Q: The target is 4a-hydroxytetrahydrobiopterin dehydratase from Bathycoccaceae: MDEKSSCEGACSRDTPRLSESSIEEGLRQRPLWRRTADGRAISRAFTSKNWSAAMEFLNAVSVVAEREGHHPDVAIKNYRDVEVVIATHAIGGLSRFDFILAAKIDAECAATYSPKWARENGLA

The starting minibinder is: GHHHGENSEVVRALKEEIRILKLMIDRLFARYLLVRRALRELRASGEEVTAEGFSEEDLRAMMAALREMRRRLQAILERVEEELEKEKAQ

Co-folded model of the target and the binder:
Amino acid sequence: MDEKSSCEGACSRDTPRLSESSIEEGLRQRPLWRRTADGRAISRAFTSKNWSAAMEFLNAVSVVAEREGHHPDVAIKNYRDVEVVIATHAIGGLSRFDFILAAKIDAECAATYSPKWARENGLA
Amino acid sequence: GHHHGENSEVVRALKEEIRILKLMIDRLFARYLLVRRALRELRASGEEVTAEGFSEEDLRAMMAALREMRRRLQAILERVEEELEKEKAQ
């Protein structure tokens, strides 16, 4: 019944909050993502090769976010440190839509990592 | 002049192949992180096997296999990136 784009569920104050066990399972399946310190969001962070690589990744994220109707907070700091933060702001916490978006970002948005970051994180 | 038609199609195809290879490498990275987490949890617990029955030796072997698969994909990615640069220079 409520099937619209993912965003419209995430934009409603009536969006169901995930249980703690559902959040833990979602994160177990998505090891590139971490829960934020306040527990209200999930984030993925990495150091890209350079500014252009960071922008390419975030432009890909933008395409996915618009298609899904659910928009993360995004940042580039130190010209190439990328962070994507997903939450359901209307409920001040996490819903299933946050994990749907994370999964689609992982499936569709290719990152180009800095060589140093890749080595330190087990990619090289 | 402009590179339209066949050359532009080859460049587009190579770029798409590179994108897919990077996504495959990220999936192996994600799997590696899952296995590494399982290893750390097993060591912290003091148990001999995980709930699924994997020993520390099993988990280390899985990590080594995932790293080897990643190395093979990385080598392919580098060759495709070289081909893209050759095509862009034409």

A: Every structure and outcome here comes from a model's prediction, not from an experiment.

Q: What would you expect from Arg67→Lys in the binder?

A: Expect roughly unchanged binding. Both side chains are positive, and neither makes lasting contact with the target from this spot on the second helix. The starting sequence remains the working design.

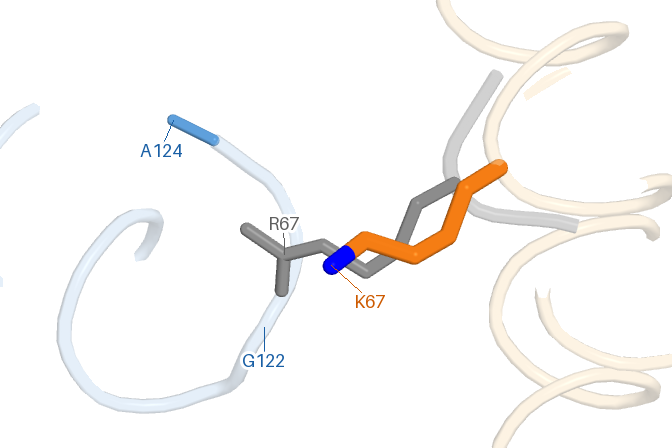
Arg67→Lys is shown with target Gly122 and Ala124, the old side chain in gray, the new in orange and the target's residues in blue. Throughout, dashed lines are the polar contacts of just the one model drawn; a bond that most other predictions lack is treated as absent in the text.

Q: Does Arg19→Trp/Lys22→Leu outperform the working design?

A: No, it is predicted to underperform badly. Arg19 hydrogen-bonds to the backbone of target Glu108, while Lys22 rests against target Ala110 and hydrogen-bonds to Thr112. The variant has no reliable placement. Replacing two flexible polar side chains with hydrophobic ones probably sacrifices those bonds.

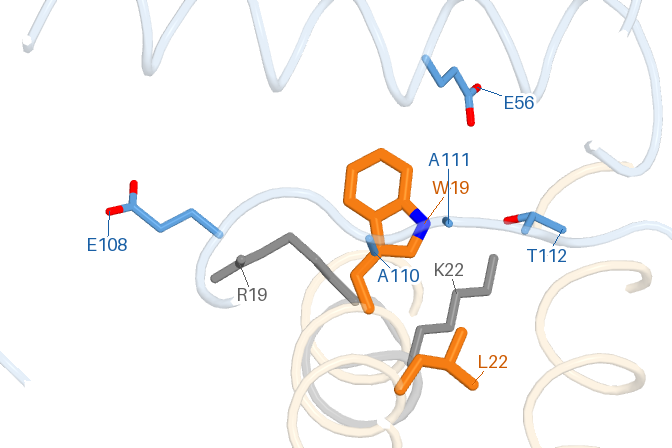
Arg19→Trp/Lys22→Leu is shown with target Glu108, Ala110 and Thr112.

Q: I need a binder at least as good as the working design. Does Phe29→Asp clear that bar?

A: No, its predicted binding falls far short. Phe29, on the first helix, nestles among target Leu32, Trp117, Asn121 and Leu123. With aspartate, no convincing complex forms, likely because a small charged group suits this largely hydrophobic patch poorly.

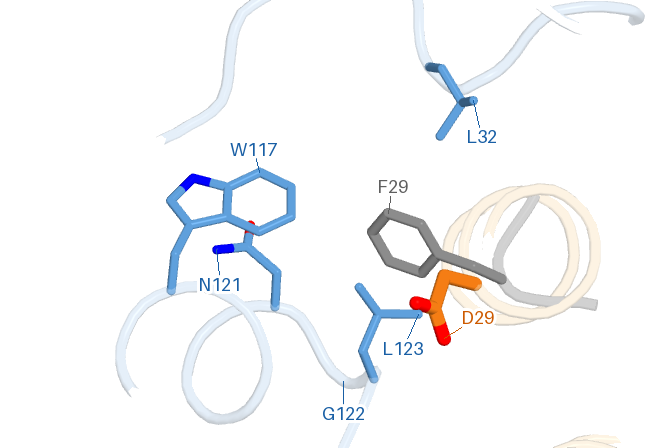
Phe29→Asp, overlaid on the earlier pose, is shown with target Leu32, Trp117 and Leu123.

Q: If I drop Ala30→Phe/Leu34→Trp, would I miss a better binder?

A: No, predicted binding declines. Both original residues lie against target Pro31. Phe30 instead meets target Leu32 and Asp106, and Trp34 only grazes Arg28 and Pro31. Binder Arg70 gains a hydrogen bond to the backbone of target Gly122, but binder Asp26 loses its salt bridge to target Arg44. The added bulk may shift the helix.

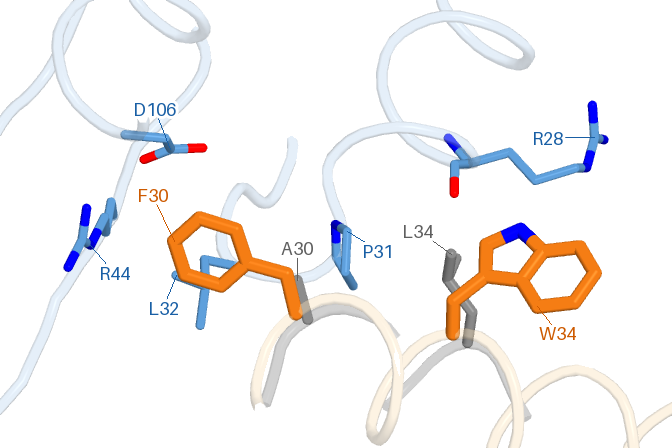
Ala30→Phe/Leu34→Trp is shown with target Arg28, Pro31, Leu32 and Asp106.

Q: What would you expect from Leu33→Arg/Arg67→Leu?

A: Expect much weaker binding. Leu33 leans on target Pro31, Arg67 has no regular partner, and the variant cannot be placed with confidence. A charge against proline's nonpolar ring is the likelier problem, though neither mutation is isolated.

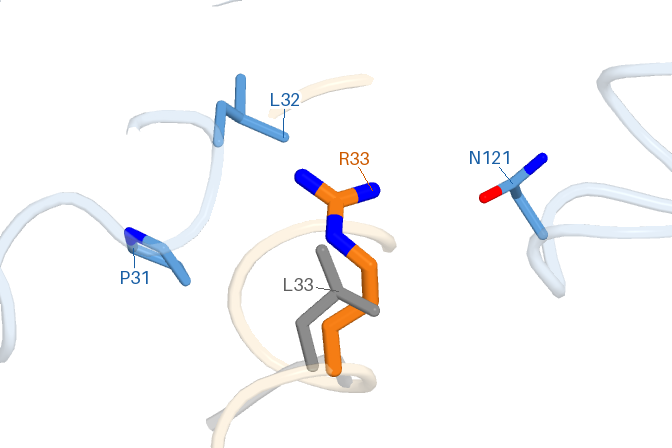
Leu33→Arg, overlaid on the earlier pose, is shown with target Pro31, Leu32 and Asn121.

Q: Does Leu34→Gly outperform the working design?

A: Yes, it is predicted to outperform it, and becomes the new working design. Leucine sits against target Pro31, whereas glycine hardly reaches it. That lost contact doesn't explain the gain, although removing the side chain might let the helix settle more comfortably.

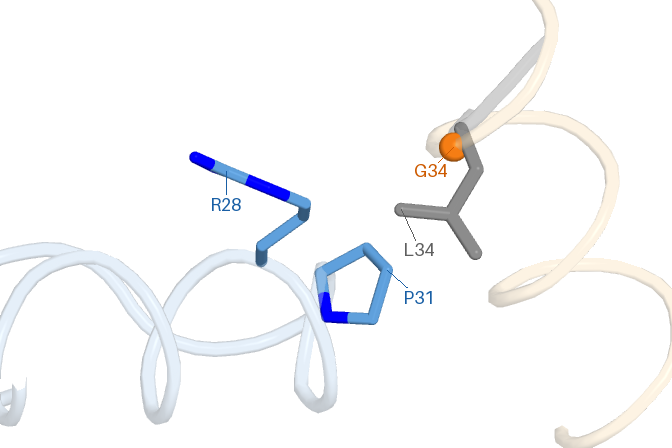
Leu34→Gly is shown with target Arg28 and Pro31.

Q: Is Ile25→Val/Leu33→Arg at least as good as that new working design?

A: No, it falls far short in the prediction. Ile25 only brushes target Leu123, Leu33 covers target Pro31, and the variant finds no dependable fit. Arg33 has now accompanied a large decline with different partners, which strengthens the suspicion against it.

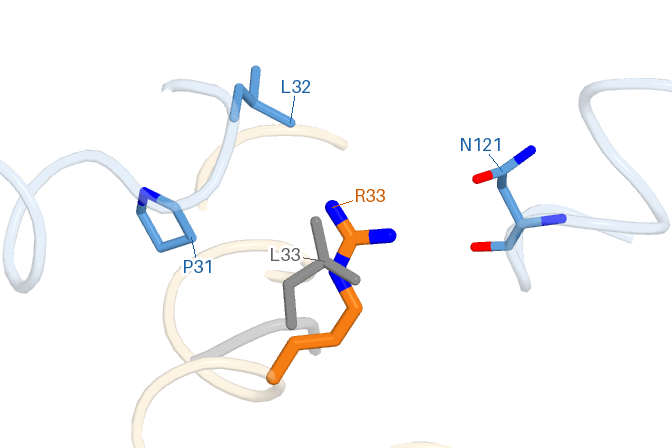
Leu33→Arg, overlaid on the earlier pose, is shown with target Pro31, Leu32 and Asn121.

Q: Would skipping Asp26→Tyr/Leu33→Tyr mean missing a better binder?

A: No, predicted binding declines sharply. Asp26 forms a salt bridge with target Arg44 and both touches and hydrogen-bonds to target Tyr113, while Leu33 meets Pro31. With the tyrosines, the binding geometry becomes uncertain. Either large ring could crowd the interface.

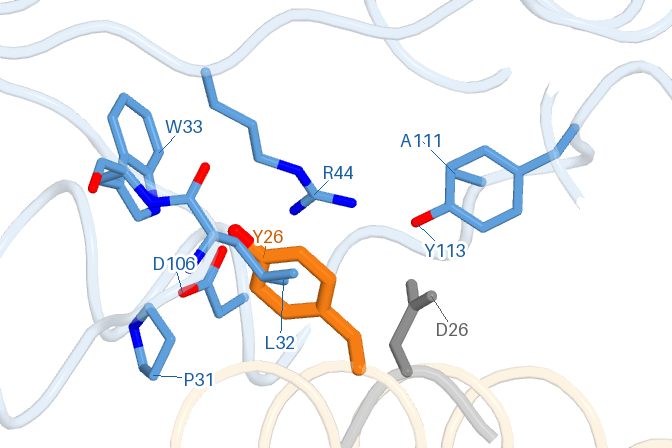
Asp26→Tyr, overlaid on the earlier pose, is shown with target Arg44 and Tyr113.

Q: What would you expect from Leu23→Glu/Ala30→Arg?

A: Expect far weaker binding. Leu23 lies across target Ala107, Glu108, Cys109 and Ala110, and Ala30 fits against target Pro31 and Leu32. No trustworthy arrangement emerges for the variant. Both mutations put charge into nonpolar contacts, and Glu23 might also repel target Glu108.

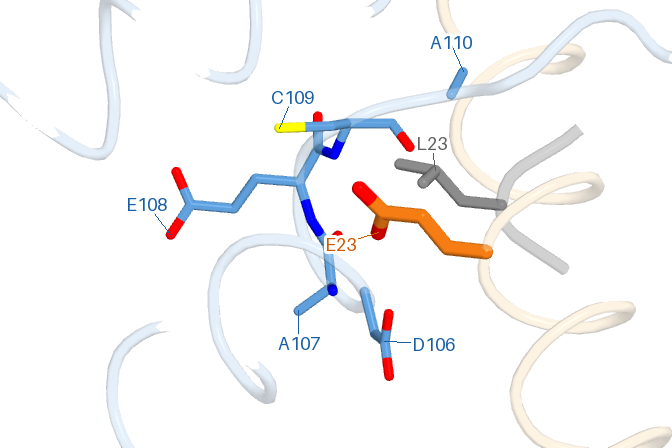
Leu23→Glu, overlaid on the earlier pose, is shown with target Asp106 through Ala110.

Q: Does Leu23→Val/Leu33→Ile outperform the working design?

A: No, it is predicted to underperform by a wide margin. Val23 keeps target Ala107 and Ala110 but loses Glu108 and Cys109. Ile33 still meets target Pro31, which binder Ala30 no longer does. Binder Phe29 and Tyr32 gain contact with target Tyr113 and Gly122, respectively. Hydrophobicity alone seems insufficient: valine has less reach, and both replacements branch near the backbone, which suits helices less well.

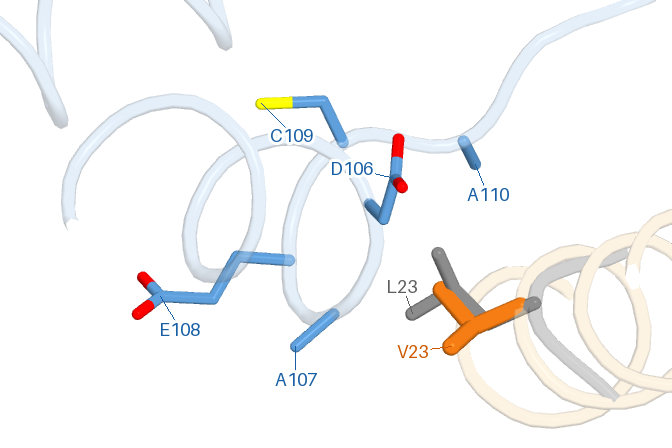
Leu23→Val is shown with target Asp106 through Ala110.

Q: I need to at least match the working design. Does Phe29→Ala clear that bar?

A: No, its predicted binding falls short. Alanine keeps target Leu123 but loses Leu32, Trp117 and Asn121. Binder Tyr32 now meets target Gly122 and Leu123, hydrogen-bonding to the former's backbone, while binder Arg19 and Lys22 lose their hydrogen bonds. The ring appears to steady the whole interface, and simply removing it costs less than substituting aspartate did earlier.

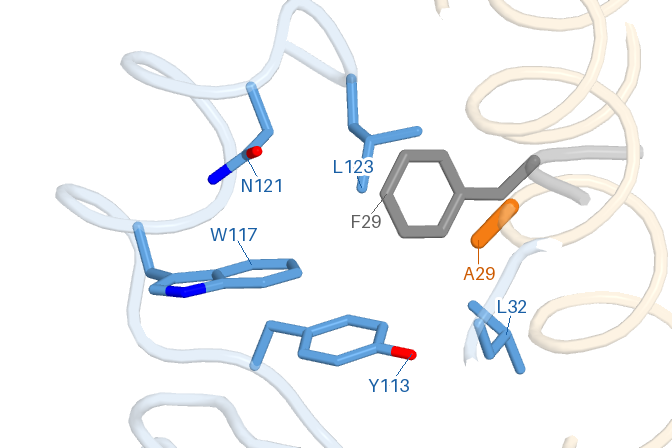
Phe29→Ala is shown with target Leu32, Trp117, Asn121 and Leu123.

Q: If I drop Phe29→Trp/Arg70→Met, would I miss a better binder?

A: Yes, it is predicted to bind better and becomes the working design. Trp29 keeps phenylalanine's partners, adds target Tyr113, and hydrogen-bonds to the backbone of Asn121. Met70 gives up arginine's packing and backbone hydrogen bond with target Leu123, only skimming it and Gly122. A larger ring with a hydrogen-bond donor plausibly suits the patch, but the credit belongs to the pair.

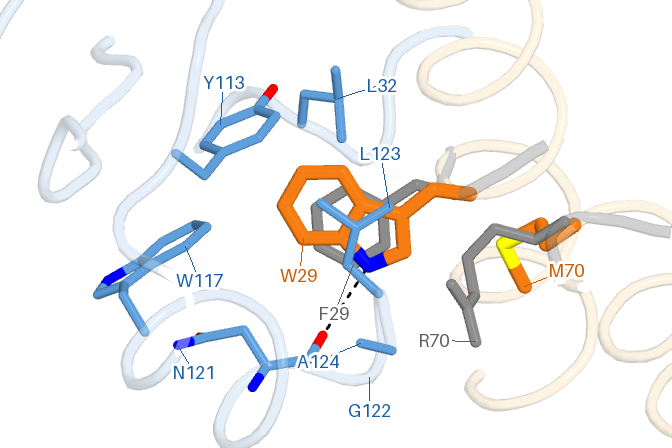
Phe29→Trp/Arg70→Met is shown with target Tyr113, Trp117, Asn121 and Leu123.

Q: What would you expect from Tyr32→Leu/Leu33→Phe?

A: Expect weaker binding. Binder position 32 just grazes target Gly122 either way, Phe33 meets target Pro31 as leucine does, and binder Met70 gains contact with target Leu123. These contacts don't account for the decline.

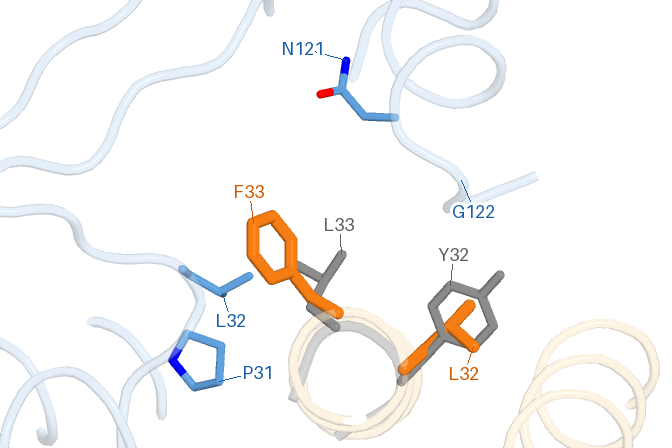
Tyr32→Leu/Leu33→Phe is shown with target Pro31 and Gly122.

Q: Does Asp26→Thr/Ala30→Glu outperform the working design?

A: No, it is predicted to do much worse. Asp26 engages target Arg44 and Tyr113, and Ala30 tucks against target Pro31 and Leu32, but the variant has no well-defined position. Threonine may reproduce aspartate's fit poorly, or glutamate may be too large and polar for alanine's spot.

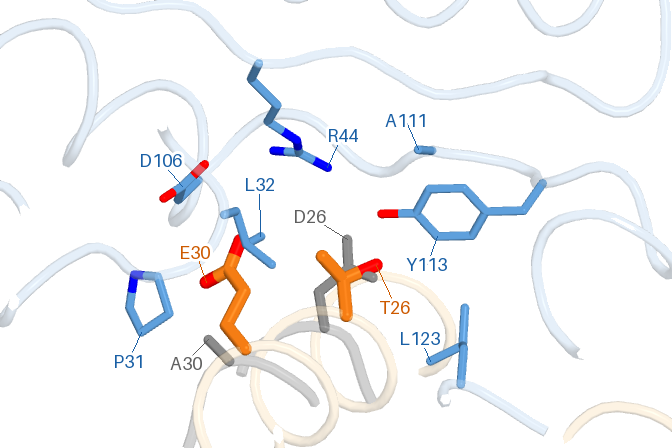
Asp26→Thr/Ala30→Glu, overlaid on the earlier pose, is shown with target Pro31, Leu32, Arg44 and Tyr113.

Q: Is Asp26→Asn/Glu81→Ser at least as good as the working design?

A: Yes, it about matches it in predicted binding, though it isn't carried forward. Asn26 keeps the hydrogen bond to target Tyr113, losing the packing there and the salt bridge to Arg44. Binder Glu41 also loses a salt bridge to target Arg28, and position 81 stays out of steady contact. Shape and hydrogen bonding may matter more than charge at position 26.

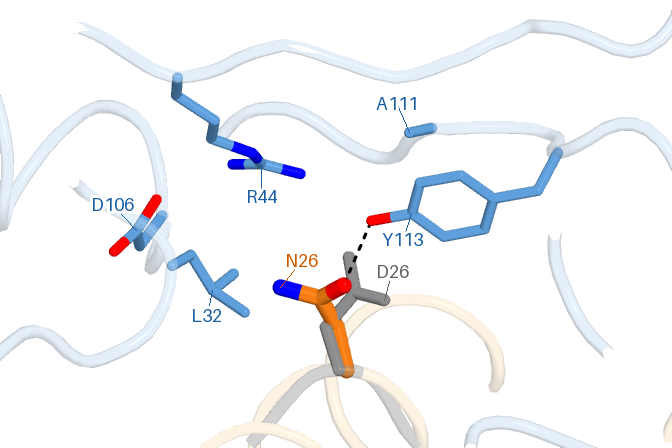
Asp26→Asn is shown with target Arg44 and Tyr113.

Q: Would leaving out Tyr32→Phe mean missing a better binder?

A: No, it is predicted to bind about the same, so tyrosine stays. Either ring makes only glancing contact with target Gly122, suggesting that the hydroxyl contributes little.

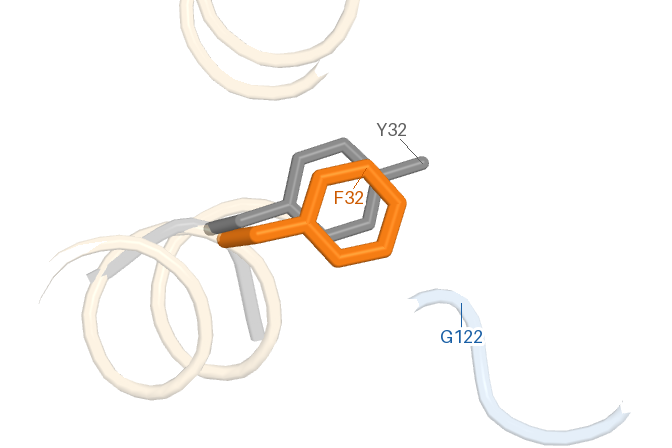
Tyr32→Phe is shown with target Gly122.

Q: What would you expect from Met24→Arg/Arg67→Lys?

A: Expect stronger binding, and this becomes the working design. Position 24 has no persistent target contact before or after. By now Arg67 hydrogen-bonds to the backbones of target Gly122 and Ala124, and lysine does the same, so the contacts leave the gain unexplained. Lys67 alone was neutral earlier, which hints at Arg24, but that was in a different background.

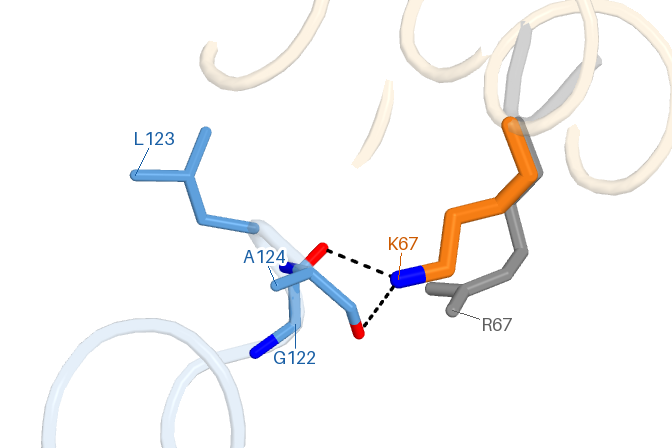
Arg67→Lys is shown with target Gly122, Leu123 and Ala124.

Q: Does Met70→Leu outperform the working design?

A: No, they are predicted to perform alike, and methionine stays. It brushes target Gly122 and Leu123, while leucine brushes only Leu123. Such marginal contact probably tolerates either hydrophobic side chain.

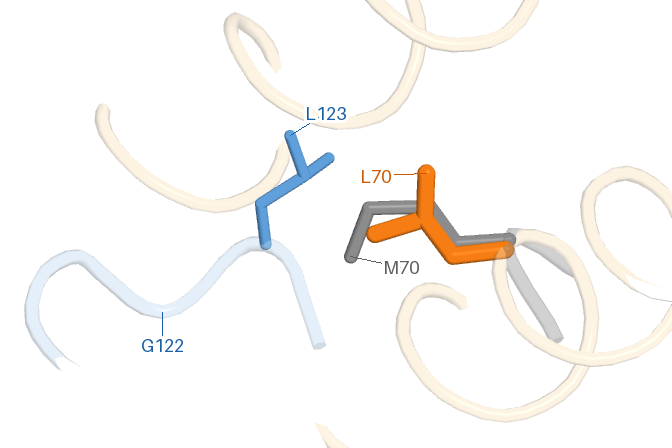
Met70→Leu is shown with target Gly122 and Leu123.

Q: Which design is best overall?

A: The one carrying Met24→Arg/Phe29→Trp/Leu34→Gly/Arg67→Lys/Arg70→Met, which is predicted to bind far better than the start, with a confidently modelled interface. Its sequence is: GHHHGENSEVVRALKEEIRILKLRIDRLWARYLGVRRALRELRASGEEVTAEGFSEEDLRAMMAALKEMMRRLQAILERVEEELEKEKAQ

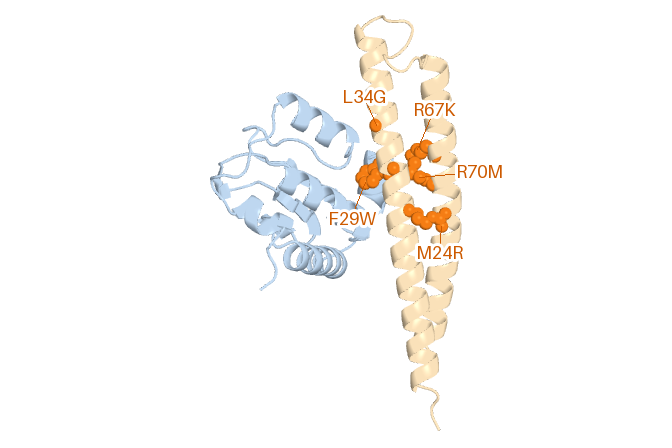
The final complex shows the target in pale blue, the binder in pale orange and the side chains that differ from the start as orange spheres.

Q: What does this target want from a binder?

A: The predictions favor a first helix anchored by a large aromatic at position 29, with tryptophan in the best design reaching target Leu32, Tyr113, Trp117, Asn121 and Leu123. They also favor leucine at 23 against target Ala107 through Ala110, and a compact polar residue at 26, aspartate or asparagine, bonding to target Tyr113. Near target Pro31, they prefer alanine at 30, leucine at 33 and glycine at 34.

Long polar side chains secure the edges. Binder Arg19 and Lys22 hydrogen-bond to target Glu108 and Thr112, while Lys67 and Gln74 on the second helix bond to the backbone of the target's tail, Gly122 through Ala124. The best design also carries Arg24, for unclear reasons, and leaves binder Arg37 near the like charge of target Arg28.

The predictions argue against shrinking or charging position 29. More tentatively, since the evidence comes from paired mutations, they disfavor charge at 23, 30 or 33, large rings at 26, 30, 33 or 34, valine at 23 with isoleucine at 33, and hydrophobic replacements at 19 and 22.